Editing a nanobody against a YybH family protein

The target is a YybH family protein from Actinomycetes.

Target sequence: MLDTVYEPEAVFVRRDGVRVSGAERRAANAGILALGRPIEVTPRQVHVAGDLALLIVDWSIEGHLAATATDVAKRGEDGLWRYVIDNPFGIDAP

Starting nanobody, numbered sequentially along the chain: DVQLVESGGGLVQPGGSLRLSCAASESIVSTVTLAWYRQGPGEQRELVAVIFSGGNLNYADSVKGRFTISRDNAKNMVYLLMSNLRPEDTAVYYCNRNQRDPWGQGTQVTVSS

Backbone model:
């Protein structure tokens, strides 16, 4: 279930700016889920061009952290949108 | 590096009010997410109020309706107006960019009857 929202080669951008994919991306995602805290997500902007979407999203993890993400999603042949770039610290990165 | 300096803390009675200030060393308060955190005695630091770059706000449930975060872009200031203070609000308060910056000295708020 965790990987169903990501393309296989999807890139996760860590807080320090390092780009990771594959097993390393899955480990990063698992670390966030292991916090066990509610996550609030508010889309600010969604820009769609064909099968690509640019997402600007305000998010917060209860009691812990908040930032504005800049993500890219792609619509697959099955009609489902999956992340290609997950950049949770987007405009808030160094 | 950006420096964020907290001030405005003090001793207040339950039900009282205080306004905390966060001064930024650079013109950044409208371009990034800024937040207030607090750390009570023996507790982990917790996020209490957020102002996102686009102006959206978020609050911890424990302070919702009592605290208001705001900013003054011209002065490079972020504020936390705390109303109807309770003893459990006693903590050192910090401002930070999504835990990116080194933590400052903070400002102590003590709510005591």

Every structure and every change in binding described here comes from computation, not measurement.

What happens if the first round changes the nanobody's serine 53 to histidine and arginine 100 to aspartate?

Prediction: Binding is expected to be far weaker, with no reliable pose for the complex. In the parent sequence, Ser53 in CDR2 hydrogen-bonds to target Arg44, while Arg100 in CDR3 bonds to the backbone of target Ala93 and rests on Pro94. Histidine adds bulk and aspartate reverses a charge, and either could be responsible.

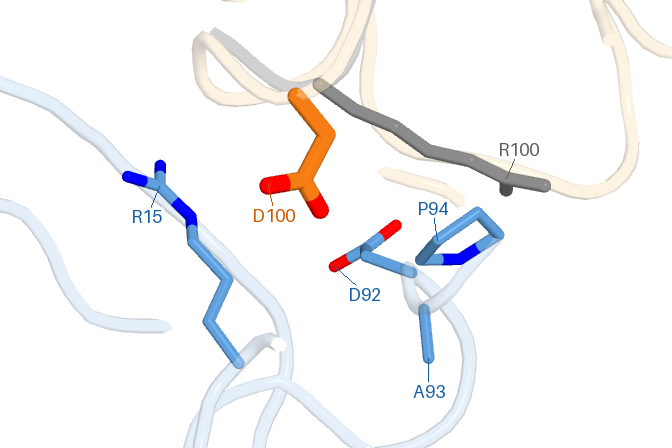
Arginine 100 to aspartate near target Arg15, Asp92, Ala93 and Pro94, with the old side chain gray, the new one orange and target residues blue. Only one of the repeated predictions is pictured each time, with dashes for its possible hydrogen bonds; a bond that most other predictions lack is treated as absent in the text.

How about valine 32 to isoleucine, phenylalanine 52 to serine and serine 53 to threonine?

Prediction: Together they are expected to hurt badly, leaving the pose uncertain. Val32 in CDR1 only grazes the target, but Phe52 in CDR2 lies against target Asp58, Trp59, Ala66 and Ala67. Serine cannot cover that surface, a plausible cause that this round does not isolate.

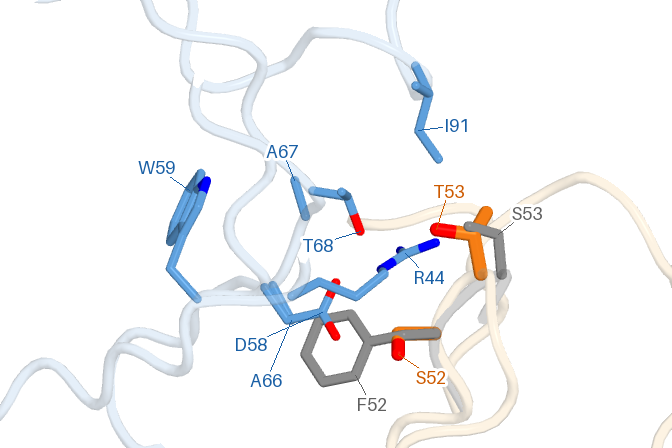
Phenylalanine 52 to serine and serine 53 to threonine, overlaid on the parent's pose near target Arg44, Asp58, Trp59 and Ala66.

What does arginine 100 to isoleucine do alone?

Prediction: Predicted binding is about the same, and the parent sequence stays. Isoleucine gives up the hydrogen bond to target Ala93 but still touches Pro94, suggesting that a nonpolar side chain can suffice here.

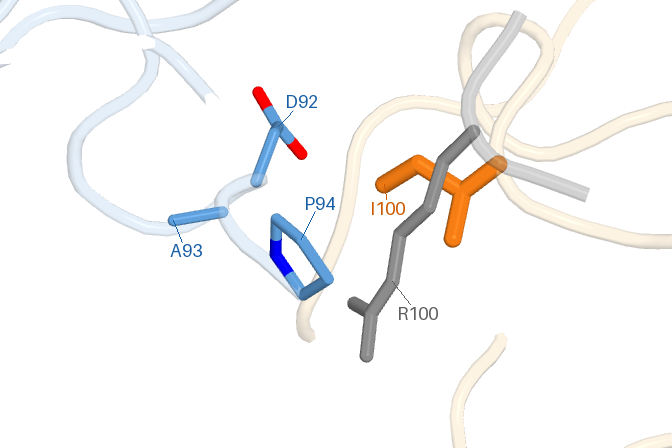
Arginine 100 to isoleucine beside target Asp92, Ala93 and Pro94.

Suppose we change threonine 31 to leucine and asparagine 58 to glycine?

Prediction: The pair is predicted to destabilize the complex greatly, and no clear pose emerges. Thr31 in CDR1 just brushes target Ile91, whereas Asn58 in CDR2 hydrogen-bonds to target Glu40 and Ser60. Glycine has no side chain to make those bonds, though leucine may share the blame.

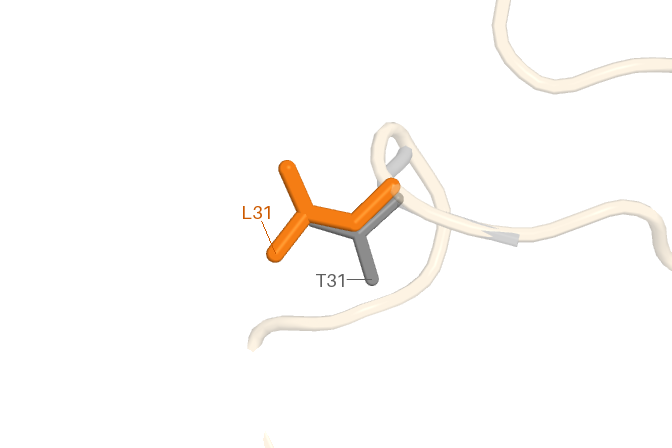
Threonine 31 to leucine, with no target residue near enough to draw.

What of phenylalanine 52 to lysine with arginine 100 to phenylalanine?

Prediction: This variant is predicted to bind much worse and cannot be placed reliably. Lysine might seem a match for target Asp58, but it replaces a flat ring with a flexible, charged chain beside Trp59 and two alanines. The new ring at nanobody position 100 could also contribute.

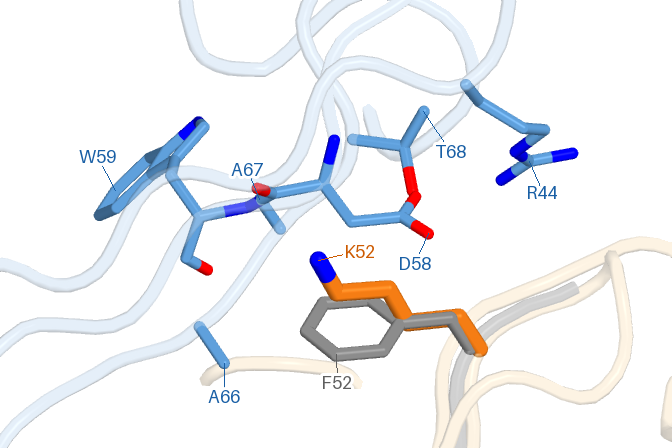
Phenylalanine 52 to lysine, overlaid on the parent's pose near target Asp58, Trp59, Ala66 and Ala67.

Where do serine 30 to glycine and valine 32 to tyrosine lead?

Prediction: Predicted binding is stronger, and both edits enter the parent sequence. In CDR1, position 30 has no lasting target contact before or after, and Tyr32, like valine, only skims target Ile91 and Asp92. Elsewhere, nanobody Arg100 gains a bond to the backbone of target Asp92, while Asn98 loses touch with target Phe89. These contacts do not clearly explain the gain.

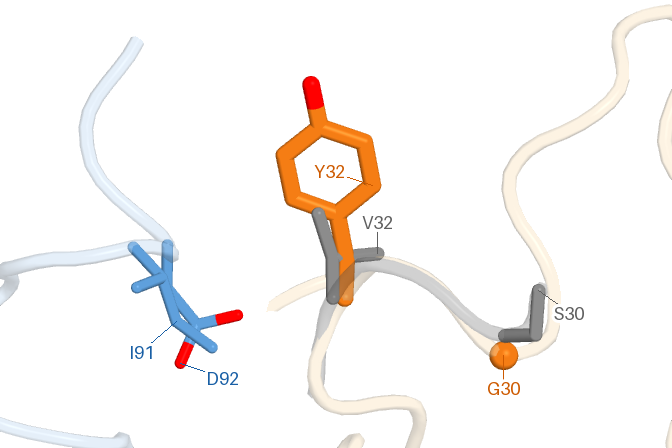
Valine 32 to tyrosine and serine 30 to glycine, with target Ile91 and Asp92.

Next, what comes of asparagine 56 to valine?

Prediction: The edit is expected to hurt. Asn56 in CDR2 hydrogen-bonds to target Asp58, which valine hardly reaches. An amide can donate a hydrogen bond to a carboxylate and a hydrocarbon cannot, which probably accounts for the loss.

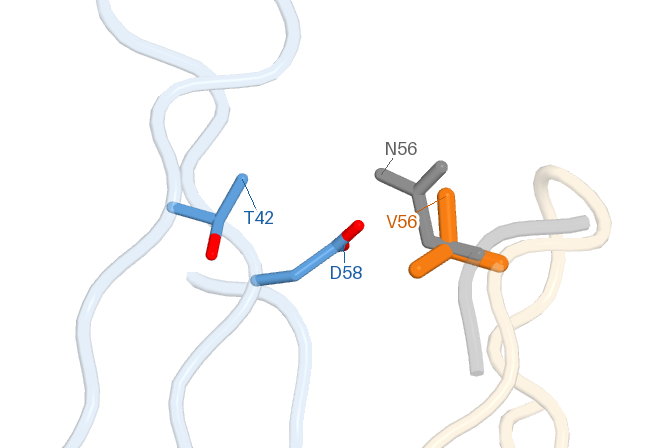
Asparagine 56 to valine beside target Thr42 and Asp58.

And asparagine 98 to serine?

Prediction: This edit is predicted to stabilize the complex and is carried forward. In CDR3, Ser98 keeps asparagine's hydrogen bonds to target Arg15, made through its own backbone, and to the backbone of target Ala66. Contact with target Leu65 goes, but nanobody Thr33 now reaches target Ala67. The smaller polar side chain may let the surfaces settle together more easily.

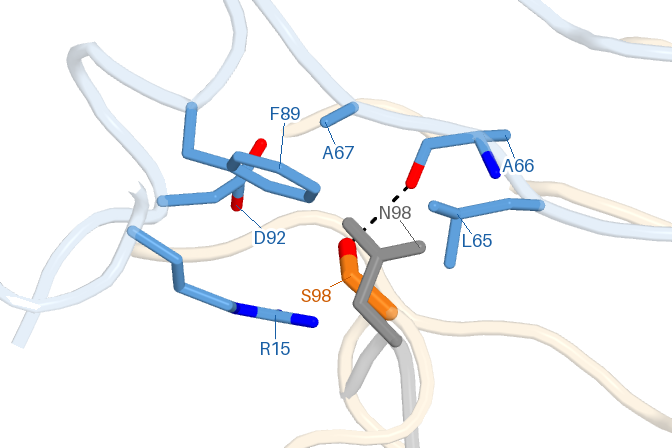
Asparagine 98 to serine among target Arg15, Leu65, Ala66, Ala67 and Phe89.

What if we change threonine 31 to isoleucine and threonine 33 to isoleucine?

Prediction: Predicted binding is far weaker, without a dependable pose. Thr31 is peripheral, but Thr33 in CDR1 sits against target Ala66 and Ala67 and bonds to Asp92 through both backbone and side chain. Isoleucine lacks the hydroxyl, making position 33 the likelier, though unproven, cause.

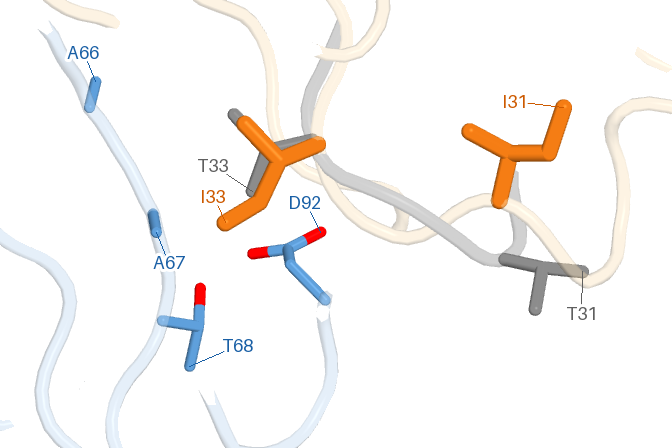
Threonine 33 to isoleucine and threonine 31 to isoleucine, overlaid on the parent's pose near target Ala66, Ala67 and Asp92.

How does tyrosine 32 to proline fare?

Prediction: It is expected to hurt severely, and the pose becomes uncertain. In the current parent sequence, Tyr32 leans on target Asp92. Proline removes that aromatic ring and constrains the backbone, perhaps disturbing the nanobody's neighboring Thr33.

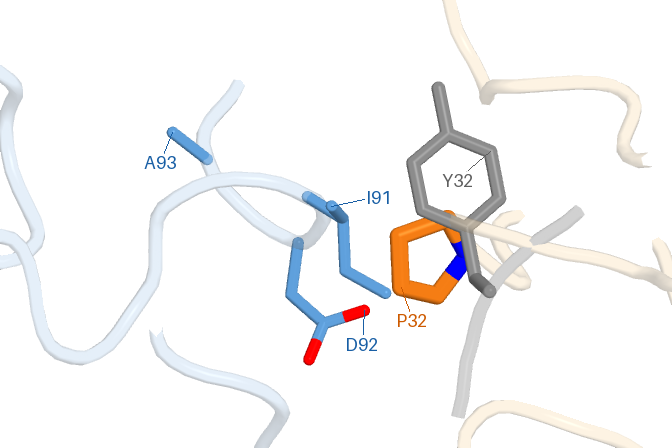
Tyrosine 32 to proline near target Ile91, Asp92 and Ala93.

What about tyrosine 32 to leucine with asparagine 58 to threonine?

Prediction: The design is predicted to bind far worse, with no trustworthy pose. Leucine may not reproduce the ring's contact with target Asp92, and threonine may be too short for asparagine's bonding near target Glu40. The two effects cannot be separated.

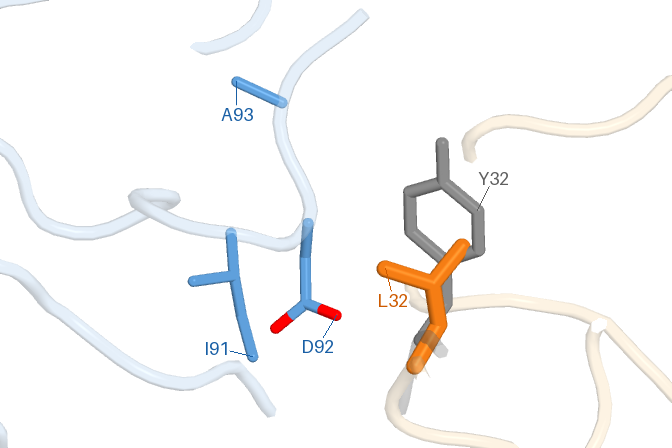
Tyrosine 32 to leucine near target Ile91, Asp92 and Ala93.

What follows from three CDR3 edits: glutamine 99 to lysine, arginine 100 to isoleucine and aspartate 101 to threonine?

Prediction: The set is expected to help, and all three join the parent sequence. Lys99 retains glutamine's bond to the backbone of target His64 and its contact with Leu65, and adds a bond to the His64 side chain. Ile100 touches target Phe89 as well as Pro94, while nanobody Arg97 takes over Arg100's bonds to the backbone of target Asp92 and Ala93. Position 101 makes no persistent contact either way. Isoleucine alone was neutral in an earlier parent, so no single edit can take the credit.

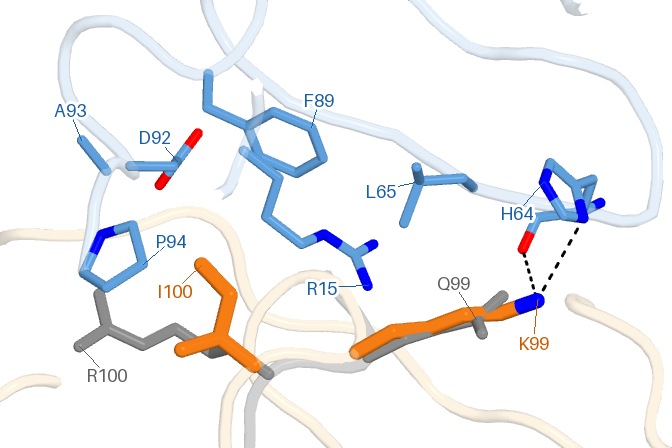
Arginine 100 to isoleucine and glutamine 99 to lysine, with target His64, Leu65, Phe89 and Pro94.

Now, what does lysine 99 to phenylalanine do?

Prediction: It is predicted to destabilize the complex sharply. The ring meets target Arg15 and Phe89, abandoning Leu65 and both bonds to His64. Nanobody Thr33 also loses target Ala67, and Ile100 loses target Phe89. The new contacts, including a backbone bond from nanobody Asp61 to target Glu62, apparently do not compensate.

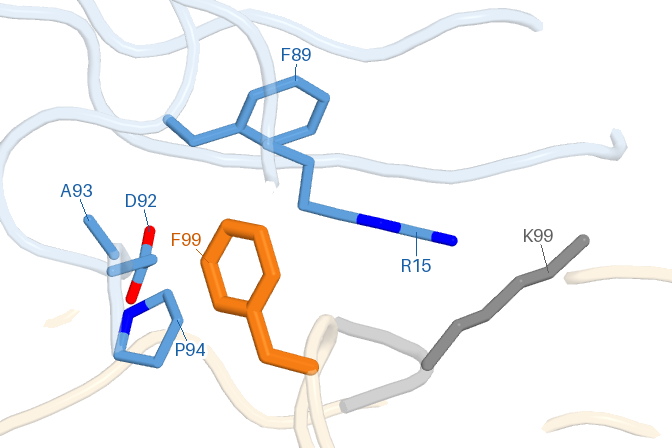
Lysine 99 to phenylalanine, with the parent overlaid on the new pose near target Arg15 and Phe89.

Suppose we try threonine 33 to glutamate and isoleucine 100 to methionine?

Prediction: Predicted binding is much weaker, and the pose is unresolved. Glutamate would put a negative charge where threonine's hydroxyl bonds to target Asp92, inviting repulsion. Methionine might also fit target Phe89 and Pro94 less well.

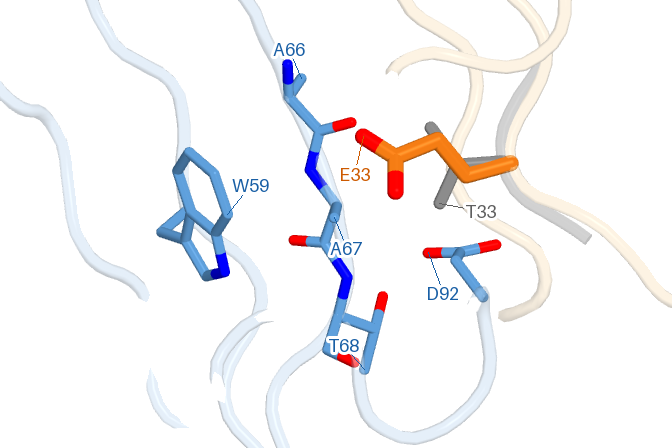
Threonine 33 to glutamate, overlaid on the parent's pose near target Ala66, Ala67 and Asp92.

How about threonine 33 to alanine, phenylalanine 52 to tyrosine and serine 53 to proline?

Prediction: These edits are expected to hurt greatly, leaving no convincing pose. Alanine and proline remove the hydroxyls that bond to target Asp92 and Arg44, respectively, while tyrosine adds one to the ring lying against target Trp59. Any of the three could matter.

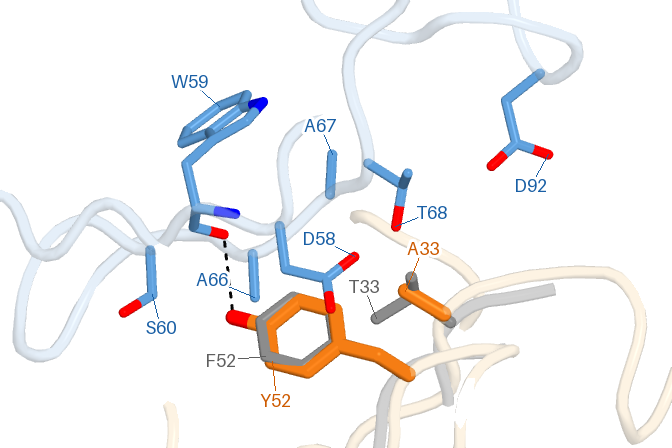
Phenylalanine 52 to tyrosine and threonine 33 to alanine, with target Asp58, Trp59, Ala66 and Asp92.

What is the effect of arginine 97 to tyrosine?

Prediction: The nanobody is predicted to bind much worse. Arg97 bonds to the backbone of target Asp92 and Ala93, whereas tyrosine finds no steady partner. Three neighbors in CDR3 also lose target contacts: Ser98 with Ala66, Lys99 with the His64 side chain, and Ile100 with Phe89. Arginine's reach and several hydrogen-bond donors seem to hold this loop in place.

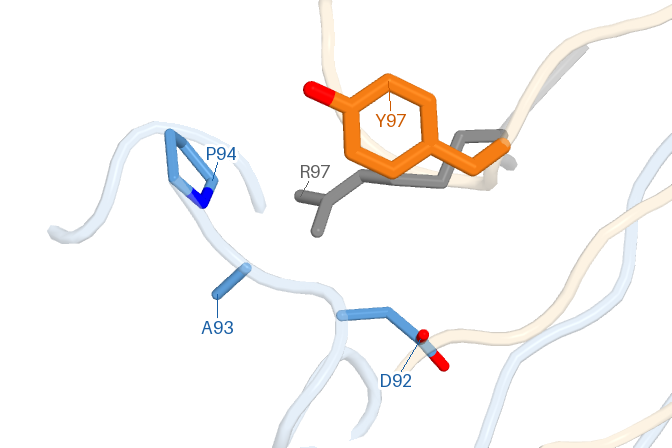
Arginine 97 to tyrosine beside target Asp92, Ala93 and Pro94.

And lysine 99 to isoleucine?

Prediction: Predicted binding is weaker. Isoleucine keeps target Leu65 and picks up Arg15 and Phe89, but makes no bonds to His64, and nanobody Ile100 loses target Phe89. As with phenylalanine, nonpolar contact seems a poor substitute for bonding to His64. Retaining Leu65 may explain the milder loss.

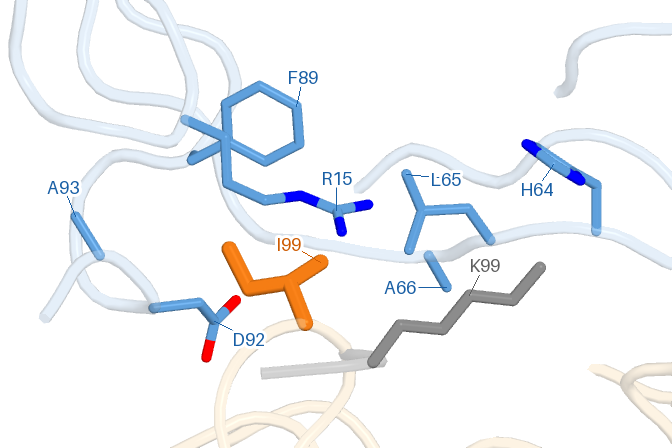
Lysine 99 to isoleucine among target Arg15, His64, Leu65 and Phe89.

What happens with phenylalanine 52 to valine, glycine 54 to asparagine and serine 98 to valine?

Prediction: The combination is expected to hurt badly, and no reliable pose remains. Val52 offers less surface to target Trp59, Asn54 adds bulk near target Arg44, and Val98 has no hydroxyl for the backbone of target Ala66. Their individual shares are unknown.

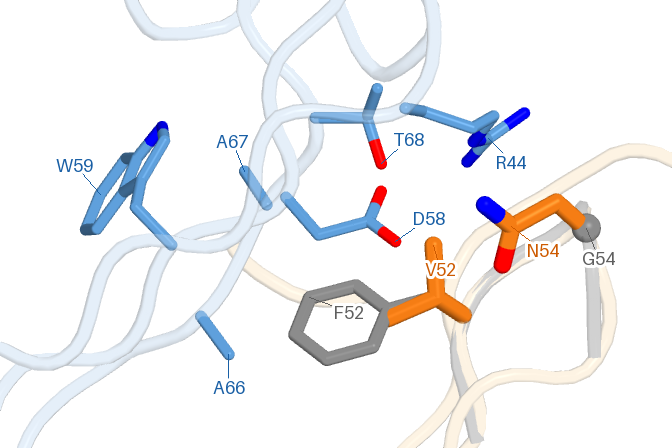
Phenylalanine 52 to valine and glycine 54 to asparagine, overlaid on the parent's pose near target Arg44, Asp58 and Trp59.

The best design overall is the parent sequence from round twelve, carrying Gly30, Tyr32, Ser98, Lys99, Ile100 and Thr101. It is predicted to bind far better than the starting nanobody, and its interface is modelled with confidence.

Final sequence: DVQLVESGGGLVQPGGSLRLSCAASESIVGTYTLAWYRQGPGEQRELVAVIFSGGNLNYADSVKGRFTISRDNAKNMVYLLMSNLRPEDTAVYYCNRSKITPWGQGTQVTVSS

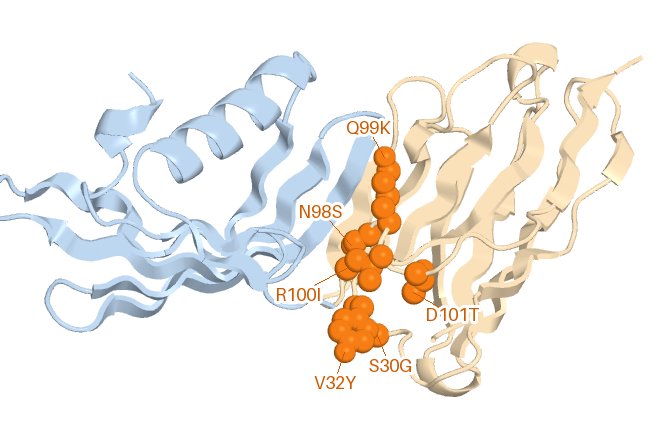
The whole final complex, with the target pale blue, the nanobody pale orange and side chains that differ from the start as orange spheres.

What, then, does this target want? In CDR3, the predictions favor arginine at 97 for the backbone of target Asp92 and Ala93, a small polar residue at 98 for Ala66, and a long hydrogen-bond donor at 99 for His64. Position 100 accepts isoleucine against target Phe89 and Pro94. In CDR1 and CDR2, they favor keeping Tyr32 beside target Ile91 and Asp92, and Asn56 bonded to target Asp58.

The nanobody's Thr33, Phe52, Ser53 and Asn58 also look worth keeping: a hydroxyl for target Asp92, a ring for Trp59 and its neighbors, a hydroxyl for Arg44 and an amide for Glu40. Every variant altering them is predicted to bind far worse, though each carries other edits too. Nanobody Leu47 and Val50, never edited, supply nonpolar contact along target Gly63 to Ala66.

The predictions argue against proline at nanobody position 32 and, above all, against trading the hydrogen-bonding side chains at 56, 97 and 99 for aliphatic or aromatic ones.